The target is a helix-turn-helix transcriptional regulator from Limosilactobacillus fermentum, possibly just one domain of it.

Target sequence: MKFPQVGLFIRAQRRQRGWTQQELANRAGVTQPMVARIENGDNTRLTTLSRIAAAFDKKINITFTDTDPGGPS

Starting antibody Fv, with VH and VL each numbered sequentially: VH: QVQLVQSGAEVKKPGASVKVSCKASGYTFIYAAMNWVRQATGQGLEWMGGMFPETGRTGYAQKFQGRVTMTTNTAISTAYMELSSLRSEDTAVYYCVRGYGAPEGPPRWYLDSPWGQGTLVTVSS VL: QSVLTQPPSASGTPGQRVTISCSGSSSNIGSNTVSWYQQLPGTAPKLLIYSNNLRSSGVPDRFSGSKSGTSASLAIGGLQSEDEADYYCAAVDDSLGGAPVFGGGTRLTVL

Co-folded model of the target and the binder:
Amino acid sequence: MKFPQVGLFIRAQRRQRGWTQQELANRAGVTQPMVARIENGDNTRLTTLSRIAAAFDKKINITFTDTDPGGPS
Amino acid sequence: QVQLVQSGAEVKKPGASVKVSCKASGYTFIYAAMNWVRQATGQGLEWMGGMFPETGRTGYAQKFQGRVTMTTNTAISTAYMELSSLRSEDTAVYYCVRGYGAPEGPPRWYLDSPWGQGTLVTVSS
Amino acid sequence: QSVLTQPPSASGTPGQRVTISCSGSSSNIGSNTVSWYQQLPGTAPKLLIYSNNLRSSGVPDRFSGSKSGTSASLAIGGLQSEDEADYYCAAVDDSLGGAPVFGGGTRLTVL
Repeated sequence: MKFPQVGLFIRAQRRQRGWTQQELANRAGVTQPMVARIENGDNTRLTTLSRIAAAFDKKINITFTDTDPGGPS
Repeated sequence: QVQLVQSGAEVKKPGASVKVSCKASGYTFIYAAMNWVRQATGQGLEWMGGMFPETGRTGYAQKFQGRVTMTTNTAISTAYMELSSLRSEDTAVYYCVRGYGAPEGPPRWYLDSPWGQGTLVTVSS
Repeated sequence: QSVLTQPPSASGTPGQRVTISCSGSSSNIGSNTVSWYQQLPGTAPKLLIYSNNLRSSGVPDRFSGSKSGTSASLAIGGLQSEDEADYYCAAVDDSLGGAPVFGGGTRLTVL
């Protein structure tokens, strides 16, 4: 299962700071190949995403919303 | 709004111990390293050691091995540095500094920002 | 005795460009990135440059860093009176268990 929007967001945050993938990896406490895979949309652990968010001085916020009840439109 | 706020100045006699605290806010405490750097009056910067709060892993500069202990209380996002067997040459401003490094393999202690405001420790007889 | 070597002082007049050198070895600057800190009198050091040439948030672009081999340089263009401070280079040293090492500091005077 791929998460391309998450990967693109992380790449954009990294590039905004002028960081290489290795720089993000060092700051997040992960490997550079892992950063590359995540930026390409590969699945990853929530703890890994939390480390990456922390490297950007951000937190992950996860909410579940109700599905639309599906009315006749 | 990342902040490191240190405990107040201390006056100690030779042979005593001092414990300086550093309270962190505005970031996820366990995912960053905490380092301690000191500066004697009119002198340069000297790294004392660091700690990864998530794992408890520490690294101490050889000069301070056996005299320094770095700990954390993650519940209150606070780091501590304790220096024992104080001497007059330990008179300095002590800074905490947020950092990072590799989670596995040989440690590397990258200093980043912010720095705490500093804690003056005066050792005099 | 600092691990990294900096000149103990530097000076310039307002509007000039000043450079501060930092010399190390293969175990520190040669293998690892360089950071630069500004310390105004009576204050904590402030990160200016990290990863050799990236400016920390809020640092004007007249501050720039570079690295070549085992040496690094901080350049300050358009020198201003508020730039009068102590400047330190730093790098991780692989031969010291990954400890950061500092230069001895350079006191910059604005004439």

Every structure and change in binding described here is a computational prediction, not an experimental observation.

Do VH Y31F, A32H and S113A together strengthen or weaken the complex with the target? They are predicted to strengthen it, and this variant becomes the incumbent. In CDR-H1, F31 rests against the target's helical S50, R51 and A54, as the tyrosine did. Where A32 had no lasting contact, histidine reaches target A54, packing against it and hydrogen-bonding to its backbone. Position 113 in CDR-H3 stays out of contact, while VL Y50 gains packing on target R27. The histidine is a plausible contributor, but this trial cannot divide the credit.

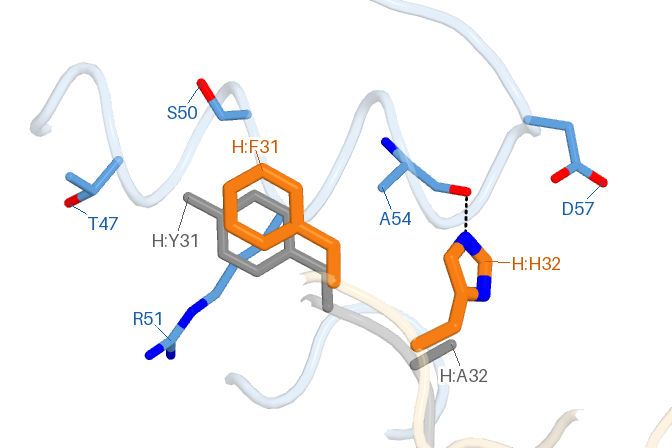
VH Y31F and A32H near target S50, R51 and A54, with old side chains in gray, new ones in orange and target residues in blue. Throughout, dashed lines are the polar contacts of just the one model drawn; the text goes by what most predictions agree on, which may be fewer bonds.

How would you characterise the impact of VH Y110A on the bound state? The modelled bound state is essentially unaltered, so the incumbent stays. This CDR-H3 tyrosine lies against target N26, and alanine gives up that contact. Apparently the packing is worth little here, even though it comes from a large aromatic ring.

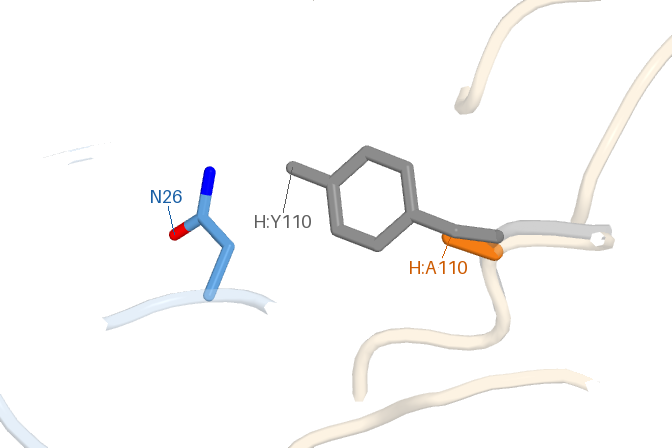
VH Y110A beside target N26.

Can you tell me whether the VH P106R variant loses or gains affinity relative to the incumbent? It gains predicted affinity and takes over as incumbent. Neither proline nor arginine at this CDR-H3 position touches the target consistently, so the contacts do not explain the gain. Removing proline's backbone constraint may help the loop settle, but that is conjecture.

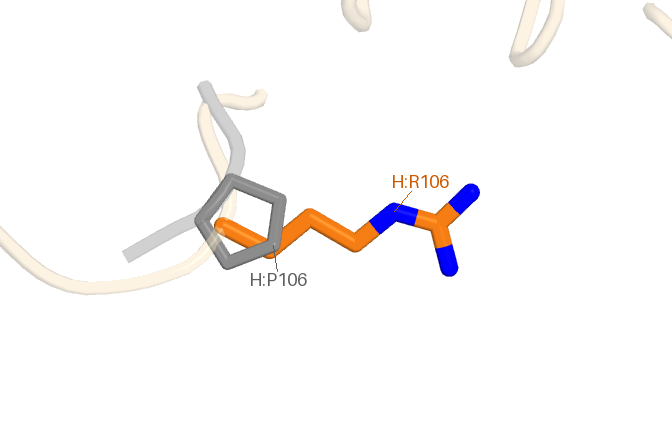
VH P106R, with no target residue close enough to draw.

Would VH A33G make the binder better? Probably, yes, according to the prediction, and it is carried forward. Neither residue at this CDR-H1 position holds a contact with the target, yet CDR-H3 gains hydrogen bonds: VH Y100 to target R27, VH G101 to R27 through both backbones, and VH Y110 to target N26. VH P103 loses its packing on target G29. Removing a methyl group may give the neighbouring loop room to fit the target helix more closely.

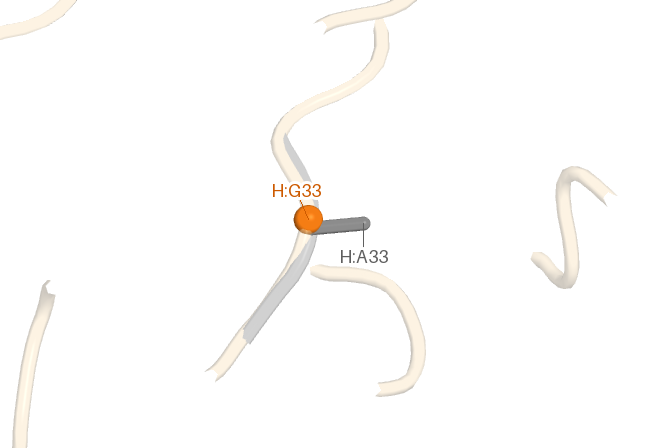
VH A33G, with no target residue within drawing range.

Does combining VH Y110V, VH D112N and VL Y50K strengthen or weaken the complex? It weakens the modelled complex greatly, and the incumbent stands. V110 loses the tyrosine's hold on target N26. D112, in CDR-H3, formed a salt bridge with target R27, whereas neutral asparagine hydrogen-bonds to target D57. Lysine at VL framework position 50 also pairs with D57, abandoning target W19 and R27.

The pose shifts, and although other contacts form, VH H32 loses its bond to target A54 and VH Y100 lets go of target E23 and N26. The new salt bridge seems poor compensation, but no single mutation can be blamed.

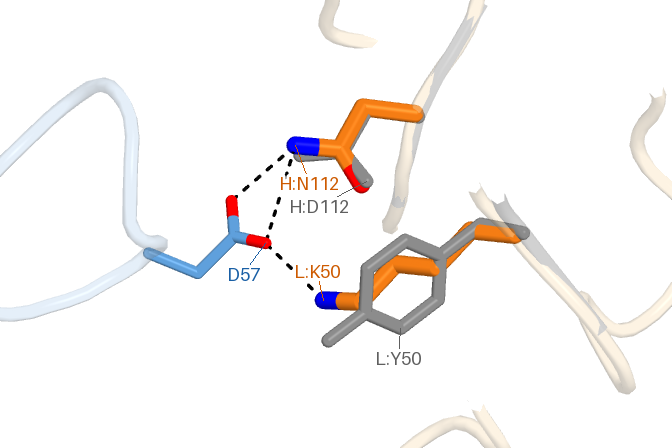
VL Y50K and VH D112N near target D57, with the old binder laid onto the new pose.

What does VH G101R do to the bound state? It is predicted to destabilise it, so we keep the glycine. The backbone hydrogen bond to target R27 disappears, and the arginine lies against target R51, bringing positive charges together. Nearby CDR-H3 residues find new contacts, but VH F31 comes away from target S50 and R51, and VH H32 loses its bond to target A54. Repulsion and crowding are both likely costs.

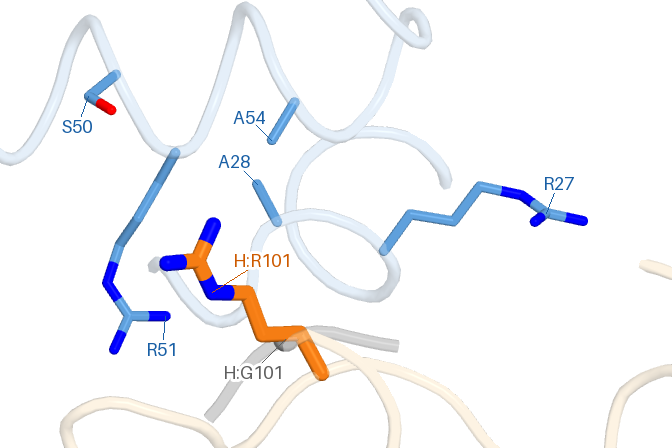
VH G101R among target R27, A28, S50, R51 and A54.

Does a variant with VH F31Y, H32K and Y110Q lose or gain affinity? Neither, by the prediction, and the incumbent remains. Tyrosine covers the same target patch as phenylalanine. Lysine keeps the hydrogen bond to target A54's backbone, packs on that residue and adds a salt bridge to target D57. Glutamine, meanwhile, loses the bond and packing with target N26. Gains and losses may cancel, or each may simply be small.

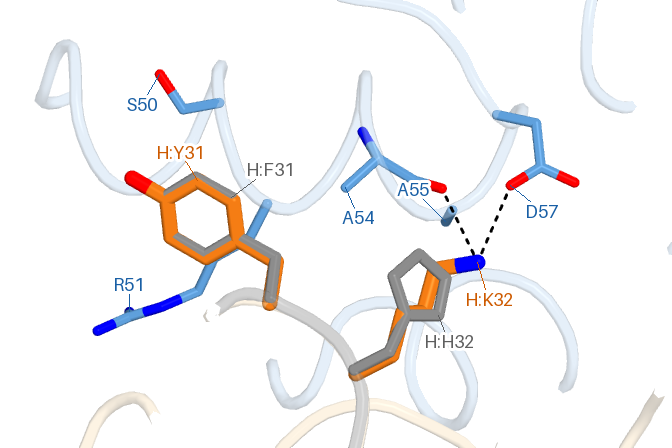
VH F31Y and H32K near target S50, R51, A54 and D57.

Would VL Y50W improve the binder? Probably not; it looks worse in the model and is set aside. Tyrosine hydrogen-bonds to W19, in a target loop, and packs on target R27. Tryptophan lies against target W19, E23 and R27 but lacks that bond. VH Y100 also loses its hydrogen bonds to E23 and R27, and VH Y110 its bond to target N26. The larger ring seems to buy packing at the expense of a polar network.

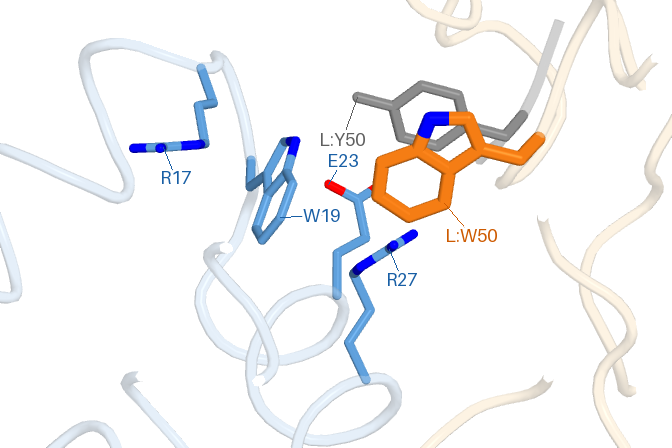
VL Y50W among target R17, W19, E23 and R27.

Is the complex stronger or weaker with VH D112F? It is predicted to be much weaker, and aspartate stays. Phenylalanine packs against target R27 but cannot replace the salt bridge, and VH Y100 loses its hydrogen bond to the same arginine. An aromatic ring can suit an arginine, but here the negative charge appears to matter more.

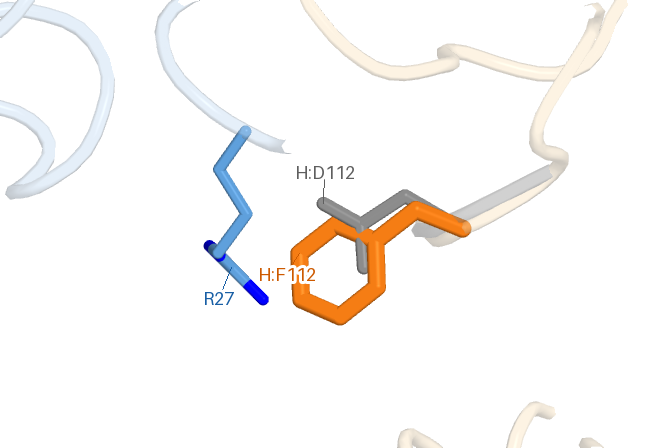
VH D112F beside target R27.

How does the bound state respond to VH D112T? The model has it destabilised, though less severely than with phenylalanine, and the incumbent holds. Threonine only grazes target R27, and again both the salt bridge and VH Y100's bond to that residue vanish. Since a small polar side chain also falls short, bulk alone is unlikely to be the problem. The shared loss is the carboxylate.

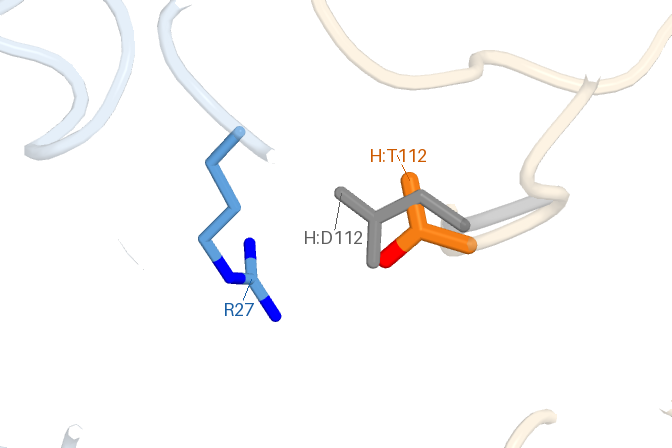
VH D112T beside target R27.

Could you say whether VH F31G, G101P and Y110P together lose or gain affinity? They lose a great deal of predicted affinity and are dropped. The variant cannot be placed reliably on the target, so its contacts are unknown. Chemically, glycine removes the ring that covers target S50, R51 and A54, while the prolines constrain CDR-H3 where it bonds to target R27 and N26. Proline also has no backbone NH to donate. Any of these could contribute.

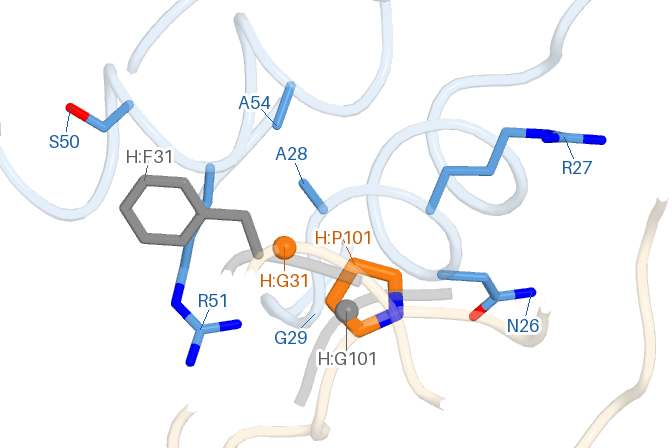
VH G101P and F31G, shown with target N26 to G29, S50, R51 and A54.

Would the binder be better with VH A102R? Probably not; its predicted binding is far worse, so alanine remains. This CDR-H3 alanine just brushes G29 in a target loop, and arginine merely skims target G29, V30 and T31. Meanwhile the hydrogen bonds from VH G101 to target R27 and from VH Y110 to target N26 are lost. The long side chain seems to unsettle the loop without finding a partner.

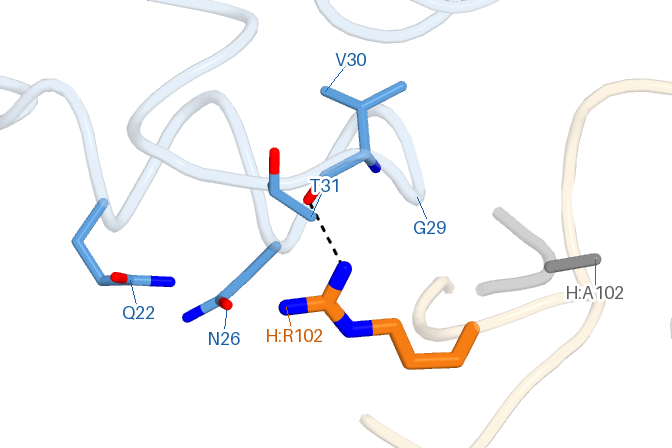
VH A102R near target Q22, N26, G29, V30 and T31.

Does VH Y100S strengthen or weaken the complex? It weakens the computed complex sharply, leaving the incumbent in place. The tyrosine lies along a target helix, packing on N26 and R27 and hydrogen-bonding to E23 and R27. Serine retains only packing on R27. It still has a hydroxyl, but presumably lacks both the reach to use it and the ring's broad surface.

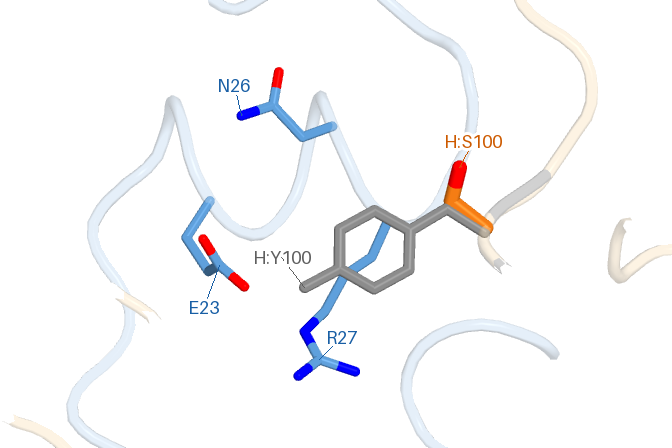
VH Y100S beside target E23, N26 and R27.

How would you describe the effect of VH R98T on the bound state? It is strongly destabilised in the prediction, and we retain arginine. At the base of CDR-H3, R98 forms a salt bridge with D57 in a target loop. Short, neutral threonine cannot supply that pairing, and the model finds no dependable binding position. This suggests an anchoring role, although the arginine may also support its own loop.

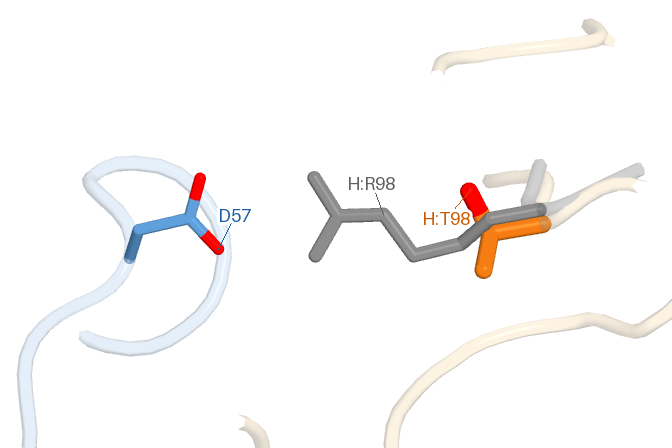
VH R98T near target D57, with the variant laid onto the earlier design's pose.

Relative to the incumbent, does VL S51R lose or gain affinity? It loses heavily in predicted affinity and is not kept. This CDR-L2 serine hydrogen-bonds to target E23. Arginine might seem a natural partner for glutamate, yet it only packs against E23, with no salt bridge. It is probably too long to present its charged end where the serine's hydroxyl fits.

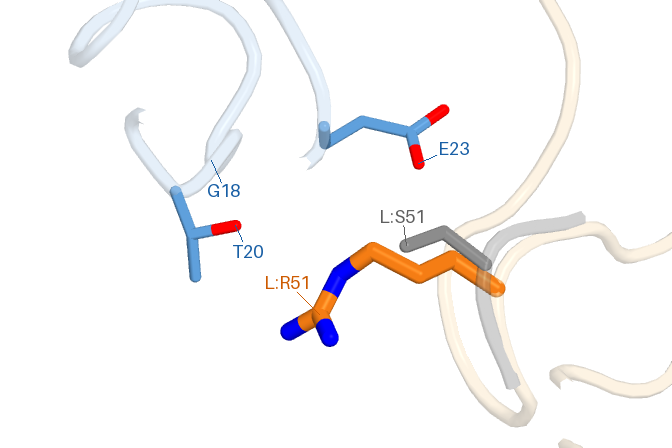
VL S51R near target G18, T20 and E23.

Would VH Y27I, Y100I and P103A make a better binder? Probably not; the combination is modelled as far worse, and the incumbent stays. Position 27 in CDR-H1 has only a glancing contact with target D57 either way, and A103 loses proline's faint touch on target G29. I100 keeps packing on target R27 but loses the tyrosine's other contacts, while VH G101 and Y110 release target R27 and N26. Given the Y100S trial, position 100 is the leading suspect, though the others may contribute.

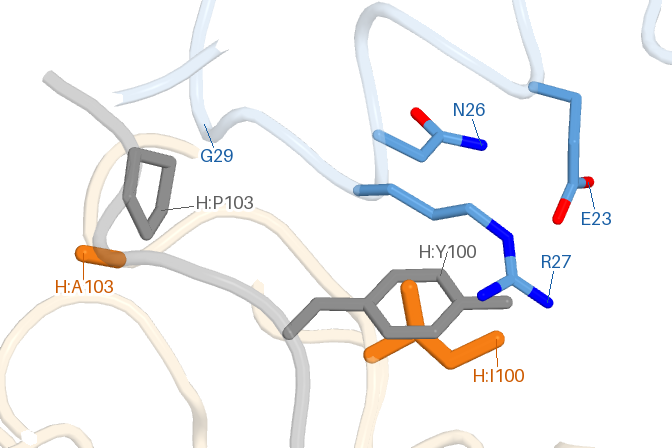
VH Y100I and P103A near target E23, N26, R27 and G29.

Does VH P103I strengthen or weaken the complex? It weakens it in the prediction, so proline stays. Isoleucine turns a marginal contact with target G29 into real packing, which does not explain the decline. Perhaps proline's rigidity helps shape this part of CDR-H3.

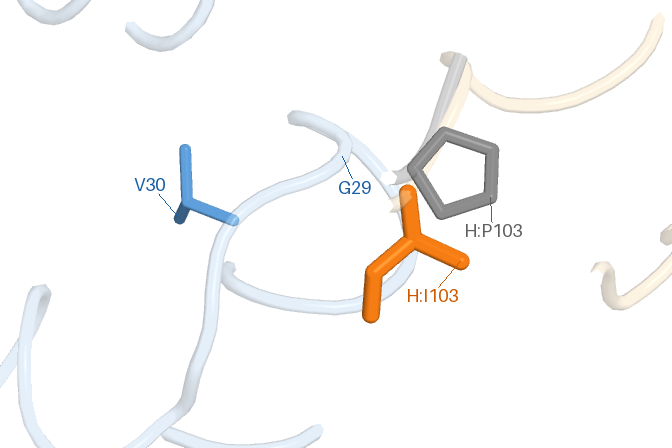
VH P103I near target G29 and V30.

The best design overall carries VH Y31F, A32H, A33G, P106R and S113A. It has a confidently modelled interface and is predicted to bind far better than the starting antibody.

Its sequence is: VH: QVQLVQSGAEVKKPGASVKVSCKASGYTFIFHGMNWVRQATGQGLEWMGGMFPETGRTGYAQKFQGRVTMTTNTAISTAYMELSSLRSEDTAVYYCVRGYGAPEGRPRWYLDAPWGQGTLVTVSS VL: QSVLTQPPSASGTPGQRVTISCSGSSSNIGSNTVSWYQQLPGTAPKLLIYSNNLRSSGVPDRFSGSKSGTSASLAIGGLQSEDEADYYCAAVDDSLGGAPVFGGGTRLTVL

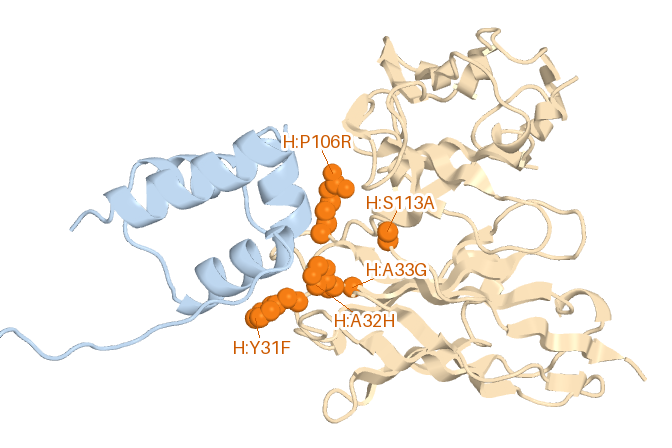
The whole final complex, with the target pale blue, the binder pale orange and side chains that differ from the start as orange spheres.

What, then, does this target want from a binder? The predictions favor a close polar fit around target E23, N26 and R27: tyrosine at VH 100, aspartate at VH 112, tyrosine at VL 50 reaching target W19, and a small hydrogen-bonding serine at VL 51. They also favor arginine at VH 98 opposite target D57. The patch formed by target S50, R51 and A54 accommodates an aromatic ring at VH 31 and a hydrogen-bond donor at VH 32. VH E54 pairs with target R51, though no trial tests its importance.

Around these contacts, the model prefers glycine at VH 33 and 101, alanine at 102, proline at 103 and arginine at 106, while VH 110 appears more forgiving. It disfavors removing the charges at VH 98 and 112, shrinking VH Y100, putting arginine at VH 101, VH 102 or VL 51, and trading well-placed hydrogen bonds for extra packing.